# A nanobody against a bacterial TIR domain

The starting design is a nanobody (VHH) that rests its framework and CDR3 against helices of its target, a TIR domain-containing protein from Gammaproteobacteria.

Target sequence: MKVFLSYTIRDGLINKNLLQLLDGEISRECDIYIDLLHNRSATPQDEVIKQLVSSDMLIQITTPSIDDSGWASLEANLAAEQKIKTCFVEYFHSNPNQLIIDLVQIIKSSNATRQNALICSSA

Starting design: EVQLVESGGGQVETGGSLRLSCQASGSGFSRYTMAWFRQRPGKEREFVATIDAADGELTYGSSVKGRFTISRDNAKSTVYLQMNSLKPEDTAVYYCYAARGLTSSWGQGTQVTVSS

The predicted pose of the binder on its target:
Amino acid sequence: MKVFLSYTIRDGLINKNLLQLLDGEISRECDIYIDLLHNRSATPQDEVIKQLVSSDMLIQITTPSIDDSGWASLEANLAAEQKIKTCFVEYFHSNPNQLIIDLVQIIKSSNATRQNALICSSA
Amino acid sequence: EVQLVESGGGQVETGGSLRLSCQASGSGFSRYTMAWFRQRPGKEREFVATIDAADGELTYGSSVKGRFTISRDNAKSTVYLQMNSLKPEDTAVYYCYAARGLTSSWGQGTQVTVSS
């Protein structure tokens, strides 16, 4: 299962160190795409769109400034239009361990056959 | 939410220029990130350009960078796409797109045809 992680760094709550921690912990559960870590393309915006539309799921980390990120908004709305399962996880306090638990739970629930498709909005 | 209407499409020769406009109606235009997408014949819809609502940051797809320019006029609730050095490969239906949070809208599209 391929998961696109959507976020903004505008809040200062999400940075490269946190994303590296998430990558290390979550990659055992799914094929996770984290643009800041995994995009090596000479055409980075084209690569983001390619990775998004080929994903099985988008998870957006909801931080205080997420609605002000035009790119994060574009990602979530395009995913919904492409019928890509879209889930949201809150991160308002610096608690990386809880964020990891929440992400792992969503991902494991989405691998299950039925009840977990009902937890996240698909659009 | 906003409603979007594109205009300015048409037929032009290779090397020519066109300016597309997208008029928004509804409230809150200045808070929406605006984008252009296009769909070439037989292809899936592809990203062309964005202009961020918060900081005005511009981004472009690799096939149009250096030739196309996105801009916006919040007073007129309009976004523009200036297309220069047009090629036959630029023939497509061009769509205006607006997004903020989990709200989005598409225009109906305007046809651009670039002849040899």
């Amino acid at each position: 299962m391929k998961v696109f992680l959507s976020y903004t760094i505008r809040d200062g709550l999400i940075n490269k160190n946190l994303l590296q921690l998430l990558d290390g912990e979550i990659s055992r559960e799914c094929d996770i795409y984290i643009d800041l870590l995994h995009n090596r393309s000479a055409t980075p915006q084209d690569e983001v769109i390619k990775q998004l539309v080929s994903s099985d799921m988008l998870i957006q980390i909801t931080t205080p400034s997420i609605d002000d990120s035009g790119w994060a908004s574009l990602e979530a709305n395009l995913a919904a239009e492409q019928k890509i399962k879209t889930c949201f996880v809150e991160y308002f306090h610096s608690n990386p361990n809880q964020l990891i638990i929440d992400l792992v739970q969503i991902i494991k629930s989405s691998n299950a056959t039925r009840q977990n498709a009902l937890i996240c909005s698909s659009a | 939410e906003v409603q979007l209407v594109e205009s300015g499409g048409g037929q032009v020769e290779t090397g020519g220029s066109l300016r597309l406009s997208c008029q928004a109606s509804g409230s809150g235009f200045s808070r929406y990130t605006m984008a252009w997408f296009r769909q070439r014949p037989g292809k899936e819809r592809e990203f062309v350009a964005t202009i961020d609502a918060a900081d005005g940051e511009l981004t472009y797809g690799s096939s149009v960078k250096g030739r196309f320019t996105i801009s916006r006029d919040n007073a007129k609730s309009t976004v523009y796409l200036q297309m220069n050095s047009l090629k036959p490969e630029d023939t497509a239906v061009y769509y205006c797109y607006a997004a903020r949070g989990l709200t989005s809208s598409w225009g109906q599209g305007t046809q651009v045809t670039v002849s040899s």

All structures and binding outcomes here are computed rather than measured. Numbering is sequential along each chain, and residues belong to the binder unless marked as the target's.

In CDR2, Asp52 and Asp55 form salt bridges with target Arg10. Framework Phe37 and Phe47 cover a hydrophobic surface that includes target Trp71, Leu74 and Leu78. The CDR3 backbone hydrogen-bonds to target Ser73 and Asn77, while Leu102 leans on target Phe88. Each new design is built on the incumbent, the best design so far, and compared with it.

## The CDR2 acids and the CDR3 loop

What happens when CDR2 takes p.Asp52His and p.Thr59Gln?

Prediction: Computed binding goes down. Asp52 pairs with target Arg10 and hydrogen-bonds to the backbone of target Gly70, while Thr59 lies against target Gln45. Histidine lacks the negative charge, a plausible cost, but the design has no reliable pose in which to inspect new contacts.

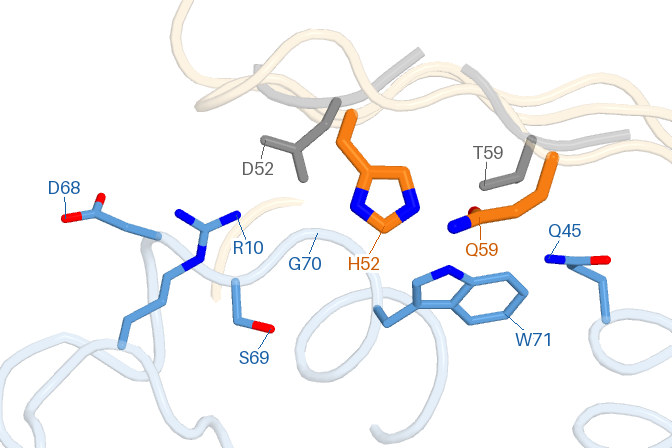
The edits p.Asp52His and p.Thr59Gln near target Arg10, Gln45 and Gly70, with old side chains gray, new ones orange and target residues blue. Only one of the repeated predictions is pictured each time, with dashes for its possible hydrogen bonds; the text counts only contacts that most of the models share.

How does p.Asp52Gln fare alongside p.Leu102Tyr in CDR3?

Prediction: Predicted affinity falls sharply. Glutamine can hydrogen-bond but cannot form a salt bridge, and tyrosine puts a bulky ring where leucine meets target Phe88. The pose is uncertain, and either edit could be responsible.

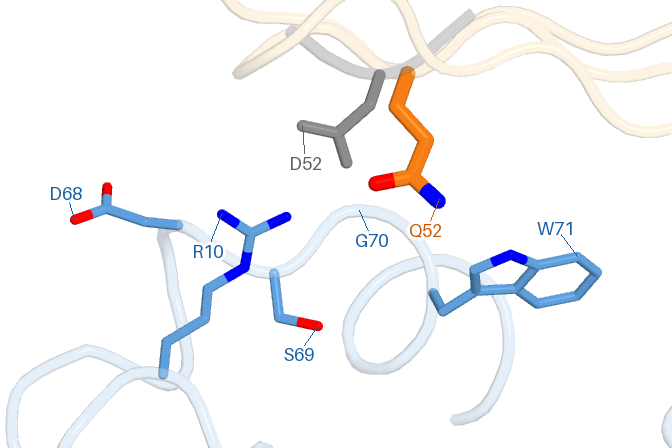
The edit p.Asp52Gln near target Arg10 and Gly70.

What about p.Thr50Ser in CDR2 with p.Leu102Asn?

Prediction: The pair is predicted to be very damaging. Thr50 only grazes target Trp71 and Leu74, so the likelier cause is trading hydrophobic leucine for a polar amide beside target Phe88. No dependable structure confirms this.

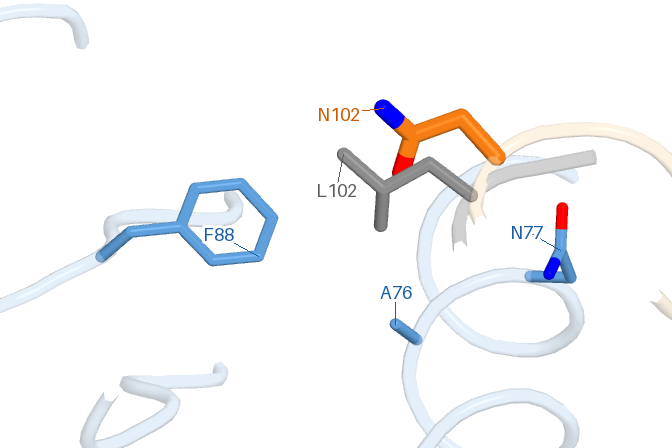
The edit p.Leu102Asn near target Ala76, Asn77 and Phe88.

What follows from p.Asp52Ser with the CDR3 edits p.Ala99Tyr and p.Thr103Ser?

Prediction: Computed binding goes down steeply. The new placement is unclear, but serine removes the charge facing target Arg10, and tyrosine may not fit where alanine's methyl meets target Ser73. Thr103 has only a faint contact with target Asn77 to lose.

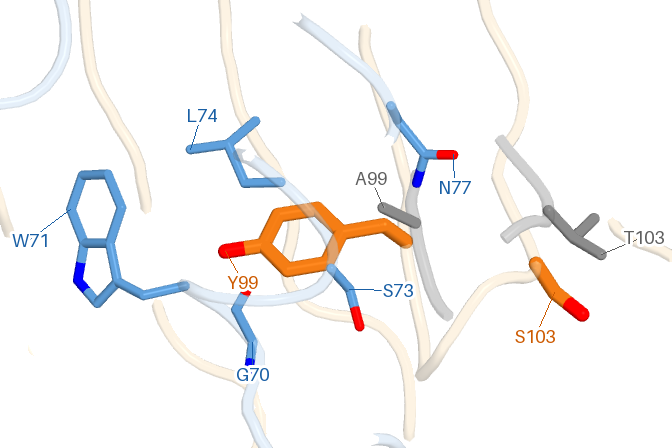
The edits p.Ala99Tyr and p.Thr103Ser near target Ser73, Leu74 and Asn77.

How does the complex respond to p.Asp55Trp, p.Gly101Lys and p.Leu102His?

Prediction: They are predicted to destabilize it severely. Tryptophan removes a salt-bridge partner of target Arg10, lysine replaces a flexible glycine whose backbone bonds to target Ser73 and Asn77, and histidine offers target Phe88 a more polar neighbor. No clear pose emerges, and the effects cannot be separated.

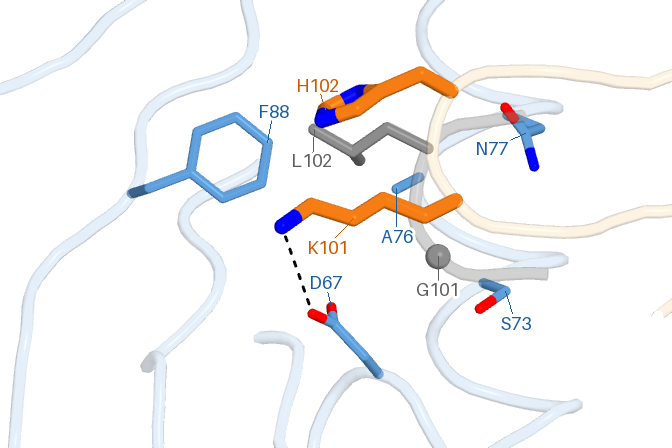
The edits p.Gly101Lys and p.Leu102His near target Ser73, Asn77 and Phe88.

Where do p.Asp52Ile and p.Arg100Lys lead?

Prediction: Predicted affinity falls a long way. Arg100 holds target Ser73 through its backbone, which lysine could also do. Although the new geometry is unresolved, suspicion rests on isoleucine, whose side chain can make neither of Asp52's polar contacts.

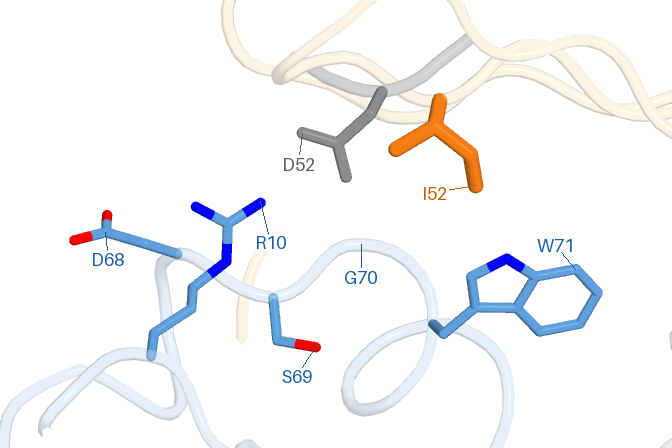
The edit p.Asp52Ile near target Arg10 and Gly70.

What if CDR3 takes p.Tyr97Phe, p.Leu102Glu and p.Ser104Gly?

Prediction: This design is predicted to be far less stable in complex. Phenylalanine could preserve the packing against target Leu74, but glutamate brings charge to target Phe88, and glycine lacks serine's hydroxyl for target Asn77. Without a trustworthy pose, these remain inferences.

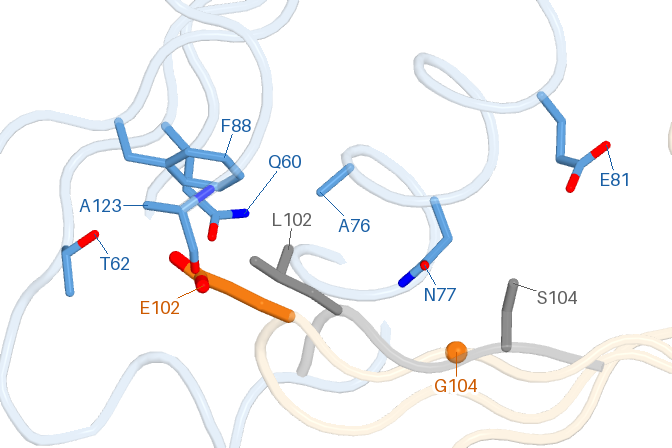
The edits p.Leu102Glu and p.Ser104Gly near target Asn77, Glu81 and Phe88.

And p.Tyr97Arg with p.Leu102Tyr?

Prediction: Computed binding goes down heavily. Both edits alter hydrophobic contacts, with target Leu74 and Phe88 respectively. Charge at one and bulk at the other may spoil the fit, though the binder cannot be placed reliably. The starting design remains the incumbent.

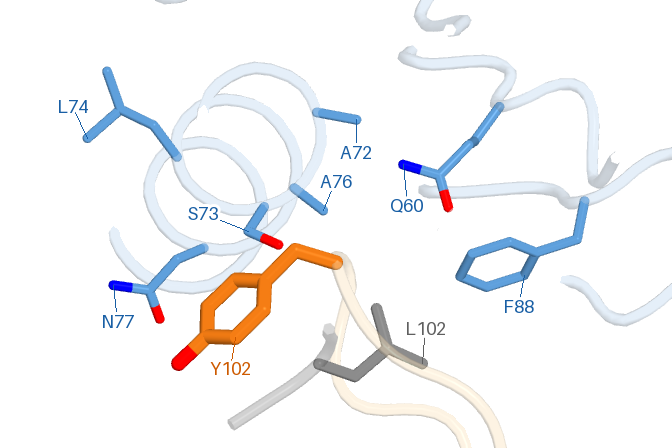
The edit p.Leu102Tyr near target Ala76, Asn77 and Phe88.

## Around target Arg10, Asp68 and Gly70

What comes of p.Thr33Val in CDR1 with p.Asp52Glu and p.Asp55Thr?

Prediction: Predicted affinity rises, and all three edits enter the incumbent. Val33 keeps threonine's contact with target Gly70. The longer Glu52 lies against that glycine and hydrogen-bonds to the backbone of both target Gly70 and Trp71. This may help offset losing both salt bridges to target Arg10, which Thr55 only brushes. Meanwhile, Arg100 exchanges its backbone bond to target Ser73 for a salt bridge with target Asp68.

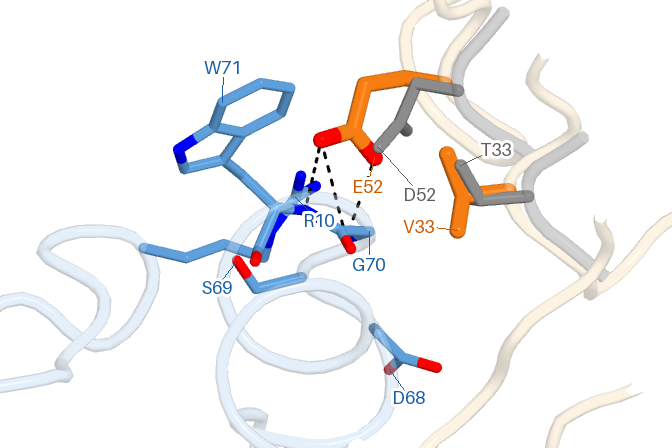
The edits p.Asp52Glu and p.Thr33Val near target Arg10, Gly70 and Trp71.

What do p.Ala54Arg in CDR2 and p.Ala99Val do to this incumbent?

Prediction: They are predicted to destabilize the complex greatly. Arg54 gains a salt bridge to target Asp68, and Val99 reaches target Asn77 as well as Ser73. However, Tyr97 leaves target Leu74, Arg100 loses target Asp68, and Gly101 loses its bond to target Ser73. The branched valine may be pushing CDR3 out of place.

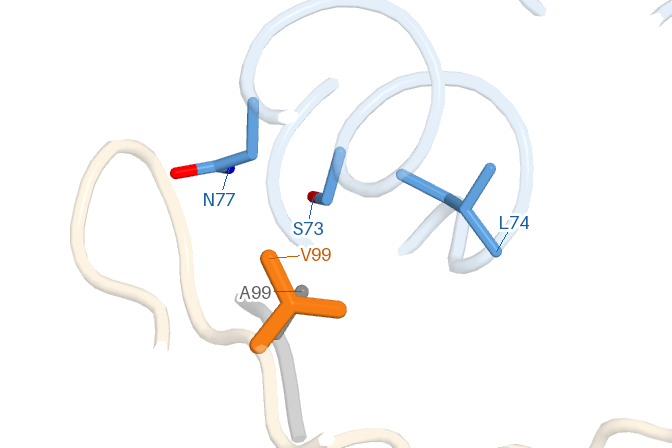
The edit p.Ala99Val near target Ser73, Leu74 and Asn77.

What if p.Ala54Arg comes with p.Thr55Asp and p.Thr59Gly?

Prediction: Computed binding goes up, making this design the incumbent. The contacts do not explain why. Arg54 presses against the like-charged target Arg10, the restored Asp55 scarcely reaches that residue, and Gly59 gives up most of the contact with target Gln45. Still, Arg54 can evidently be accommodated, which points toward Val99 in the previous design.

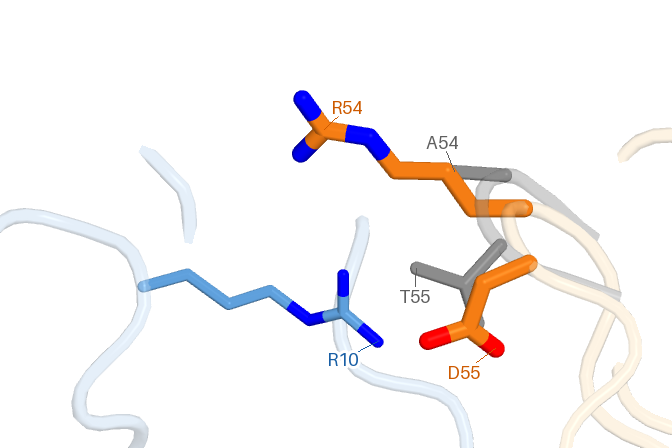
The edits p.Ala54Arg and p.Thr55Asp near target Arg10.

How do p.Val33His, p.Gly59Leu and p.Gly101Asn fare together?

Prediction: Predicted affinity falls. Each larger side chain finds more to touch: His33 bonds to the backbone of target Asp67, Leu59 meets target Gln45 and Trp71, and Asn101 rests on target Asp67. Yet Phe37, Phe47 and Thr50 lose their packing against target Leu78, Ile49 and Trp71, respectively. The added bulk may shift the hydrophobic center of the interface.

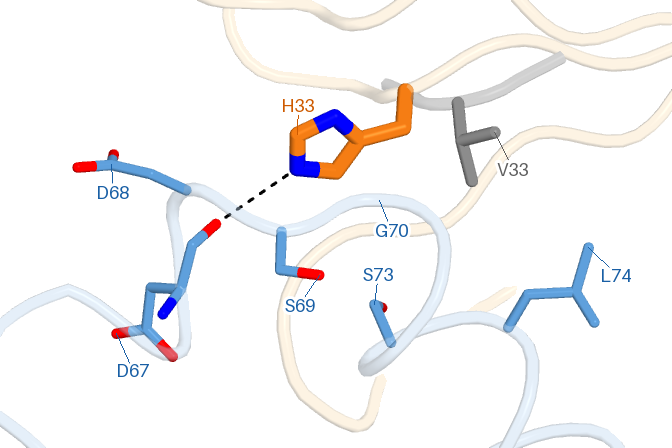
The edit p.Val33His near target Asp67, Asp68, Ser69 and Gly70.

What is the effect of p.Arg31Lys in CDR1 with p.Arg54Lys?

Prediction: The pair is predicted to be advantageous and is carried forward. Where Arg54 crowds target Arg10, Lys54 forms a salt bridge with target Asp68, taking over from Arg100, whose backbone bond to target Ser73 returns. Framework Arg45 and Lys65 gain bonds to target Glu81 and Ala42, respectively. Position 31 has no lasting contact before or after, so position 54 is the likelier contributor, though it is not tested alone.

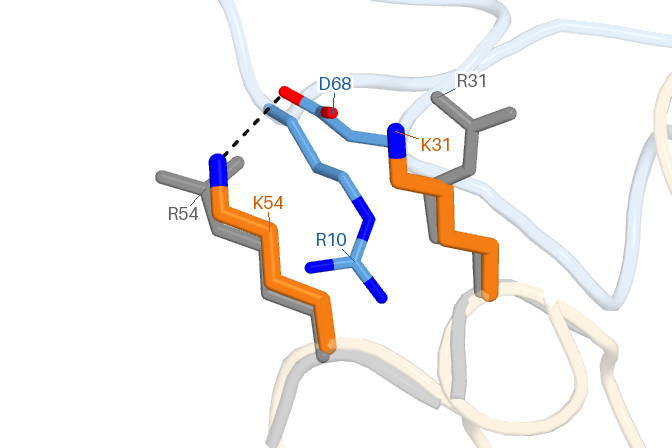
The edits p.Arg54Lys and p.Arg31Lys, shown with target Arg10 and Asp68.

## The target helices and their rim

What should we expect from p.Lys54Glu, p.Leu102Ile and p.Thr103Pro?

Prediction: Computed binding goes down sharply. Position 54 switches its salt bridge from target Asp68 to Arg10, Ile102 touches target Ala76 as well as Phe88, and Pro103 stays peripheral. Phe47, Tyr97 and Arg100 lose contacts with target Trp71, Leu78 and Ser73, respectively. Proline and branched isoleucine may distort CDR3, or the charge reversal may shift the binder.

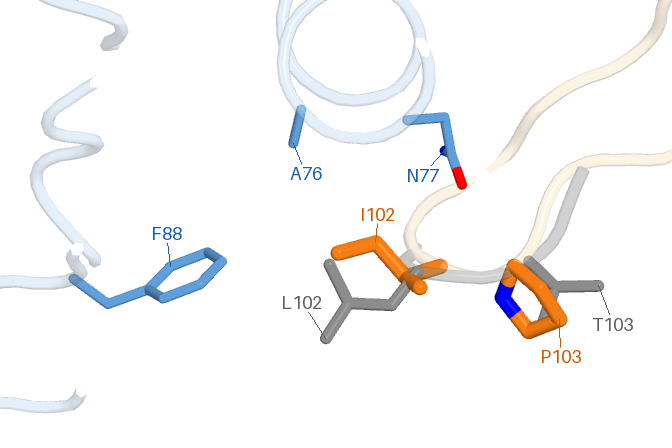
The edits p.Leu102Ile and p.Thr103Pro near target Ala76, Asn77 and Phe88.

How about p.Thr50Ser with p.Gly101Gln?

Prediction: The edits are predicted to be tolerated, with binding about level, so the incumbent stays. Ser50 loosens the contact with target Trp71, and Arg45 loses its salt bridge. Gln101 keeps the backbone bonds to target Ser73 and Asn77 and adds a hydrogen bond to target Asp67, so gains and losses may cancel.

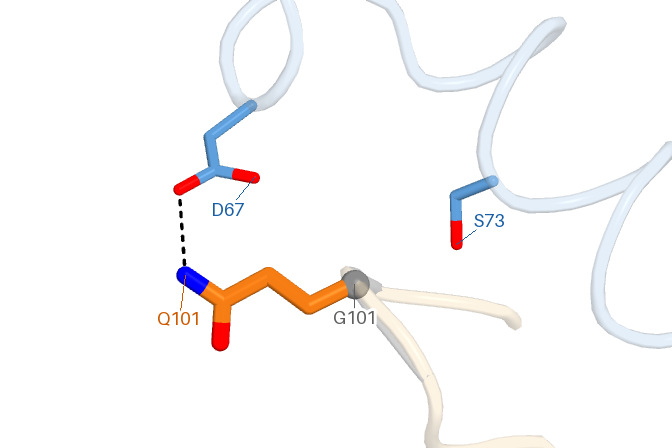
The edit p.Gly101Gln near target Asp67 and Ser73.

Which way do p.Gly59Asp and p.Gly101Val move the design?

Prediction: Predicted affinity falls steeply. Asp59 adds hydrogen bonds to target Gln45 and Trp71, but Val101, while touching target Asp67, loses the backbone bonds to target Ser73 and Asn77. Valine branches close to the backbone and may disfavor a loop shape that glutamine allows. Partly burying aspartate's charge could also be costly.

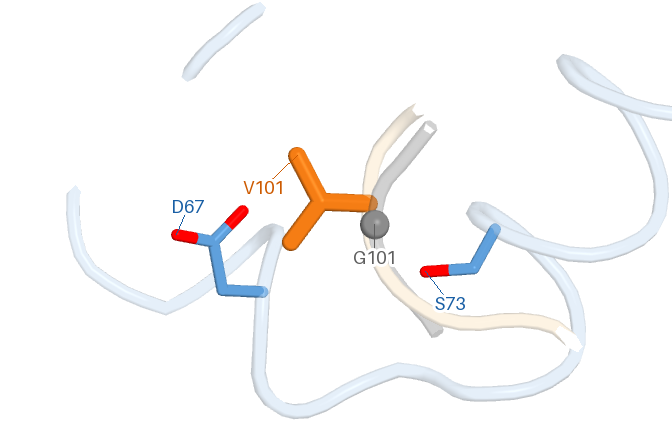
The edit p.Gly101Val near target Asp67 and Ser73.

What happens when p.Gly59Asp is paired with p.Ser104Thr?

Prediction: The combination is predicted to be highly damaging. Aspartate adds charge near target Gln45, and threonine adds a methyl where serine meets target Asn77. No credible pose results. Two large losses now share Asp59, which implicates it without isolating it.

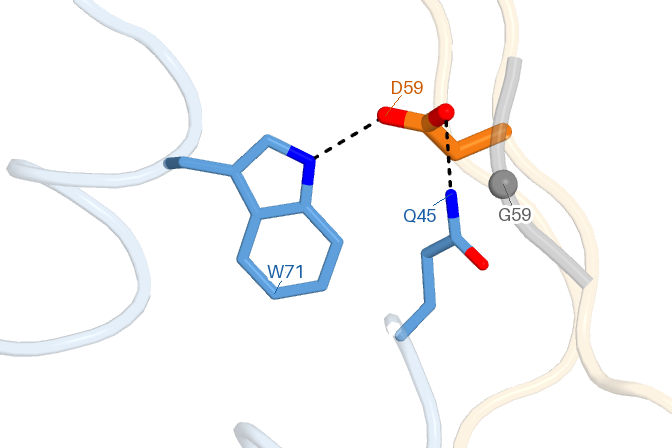
The edit p.Gly59Asp near target Gln45 and Trp71.

What do p.Glu52Gln, p.Lys54Gln and p.Tyr97Leu bring?

Prediction: Computed binding goes down. In this incumbent, Glu52 and Asp55 both pair with target Arg10, and Lys54 with target Asp68. All three salt bridges disappear, as do position 52's bonds to the target backbone, and a hydrogen bond from Gln54 to target Arg10 seems too little compensation. The smaller Leu97 retains target Leu74 but no longer reaches target Leu78.

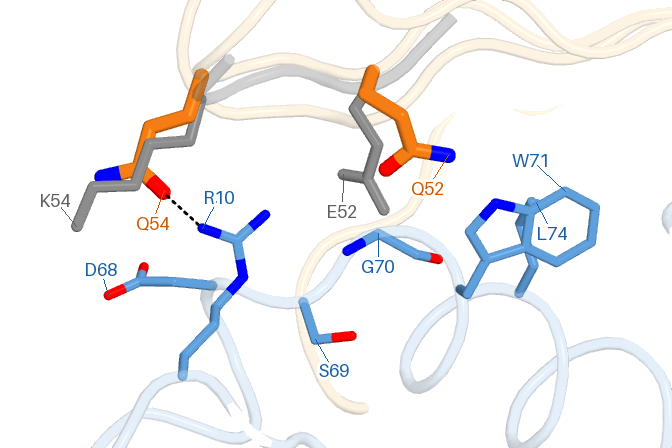
The edits p.Glu52Gln and p.Lys54Gln near target Arg10, Asp68, Gly70 and Trp71.

## The whole interface

The best design carries p.Arg31Lys, p.Thr33Val, p.Asp52Glu, p.Ala54Lys and p.Thr59Gly, with Asp55 restored. Its predicted affinity is far above that of the starting design, and its interface is modelled with confidence.

Final design: EVQLVESGGGQVETGGSLRLSCQASGSGFSKYVMAWFRQRPGKEREFVATIEAKDGELGYGSSVKGRFTISRDNAKSTVYLQMNSLKPEDTAVYYCYAARGLTSSWGQGTQVTVSS

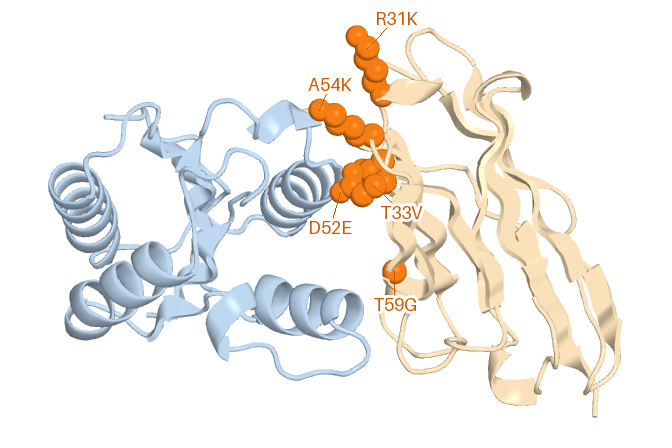
The final complex, with the target pale blue, the binder pale orange and side chains that differ from the start as orange spheres.

The predictions favor a CDR2 that complements the target's charges: glutamate at 52 for target Arg10 and the backbone of target Gly70 and Trp71, aspartate at 55 for target Arg10, and lysine at 54 for target Asp68. They also favor keeping the aromatic Phe37, Phe47 and Tyr97 against the hydrophobic face of the target helices, with Arg45 and Trp106 beside target Glu81. In CDR3, they favor a small alanine at 99, glycine or glutamine at 101 with its backbone bonds intact, and leucine at 102 against target Phe88.

The changes to avoid appear to be removing the acid at 52, placing aspartate at 59, enlarging 99, putting valine at 101 and replacing Leu102, although each was tested only alongside other edits. On this target, new contacts tend to bring no predicted benefit when they come at the cost of the packing along the helices.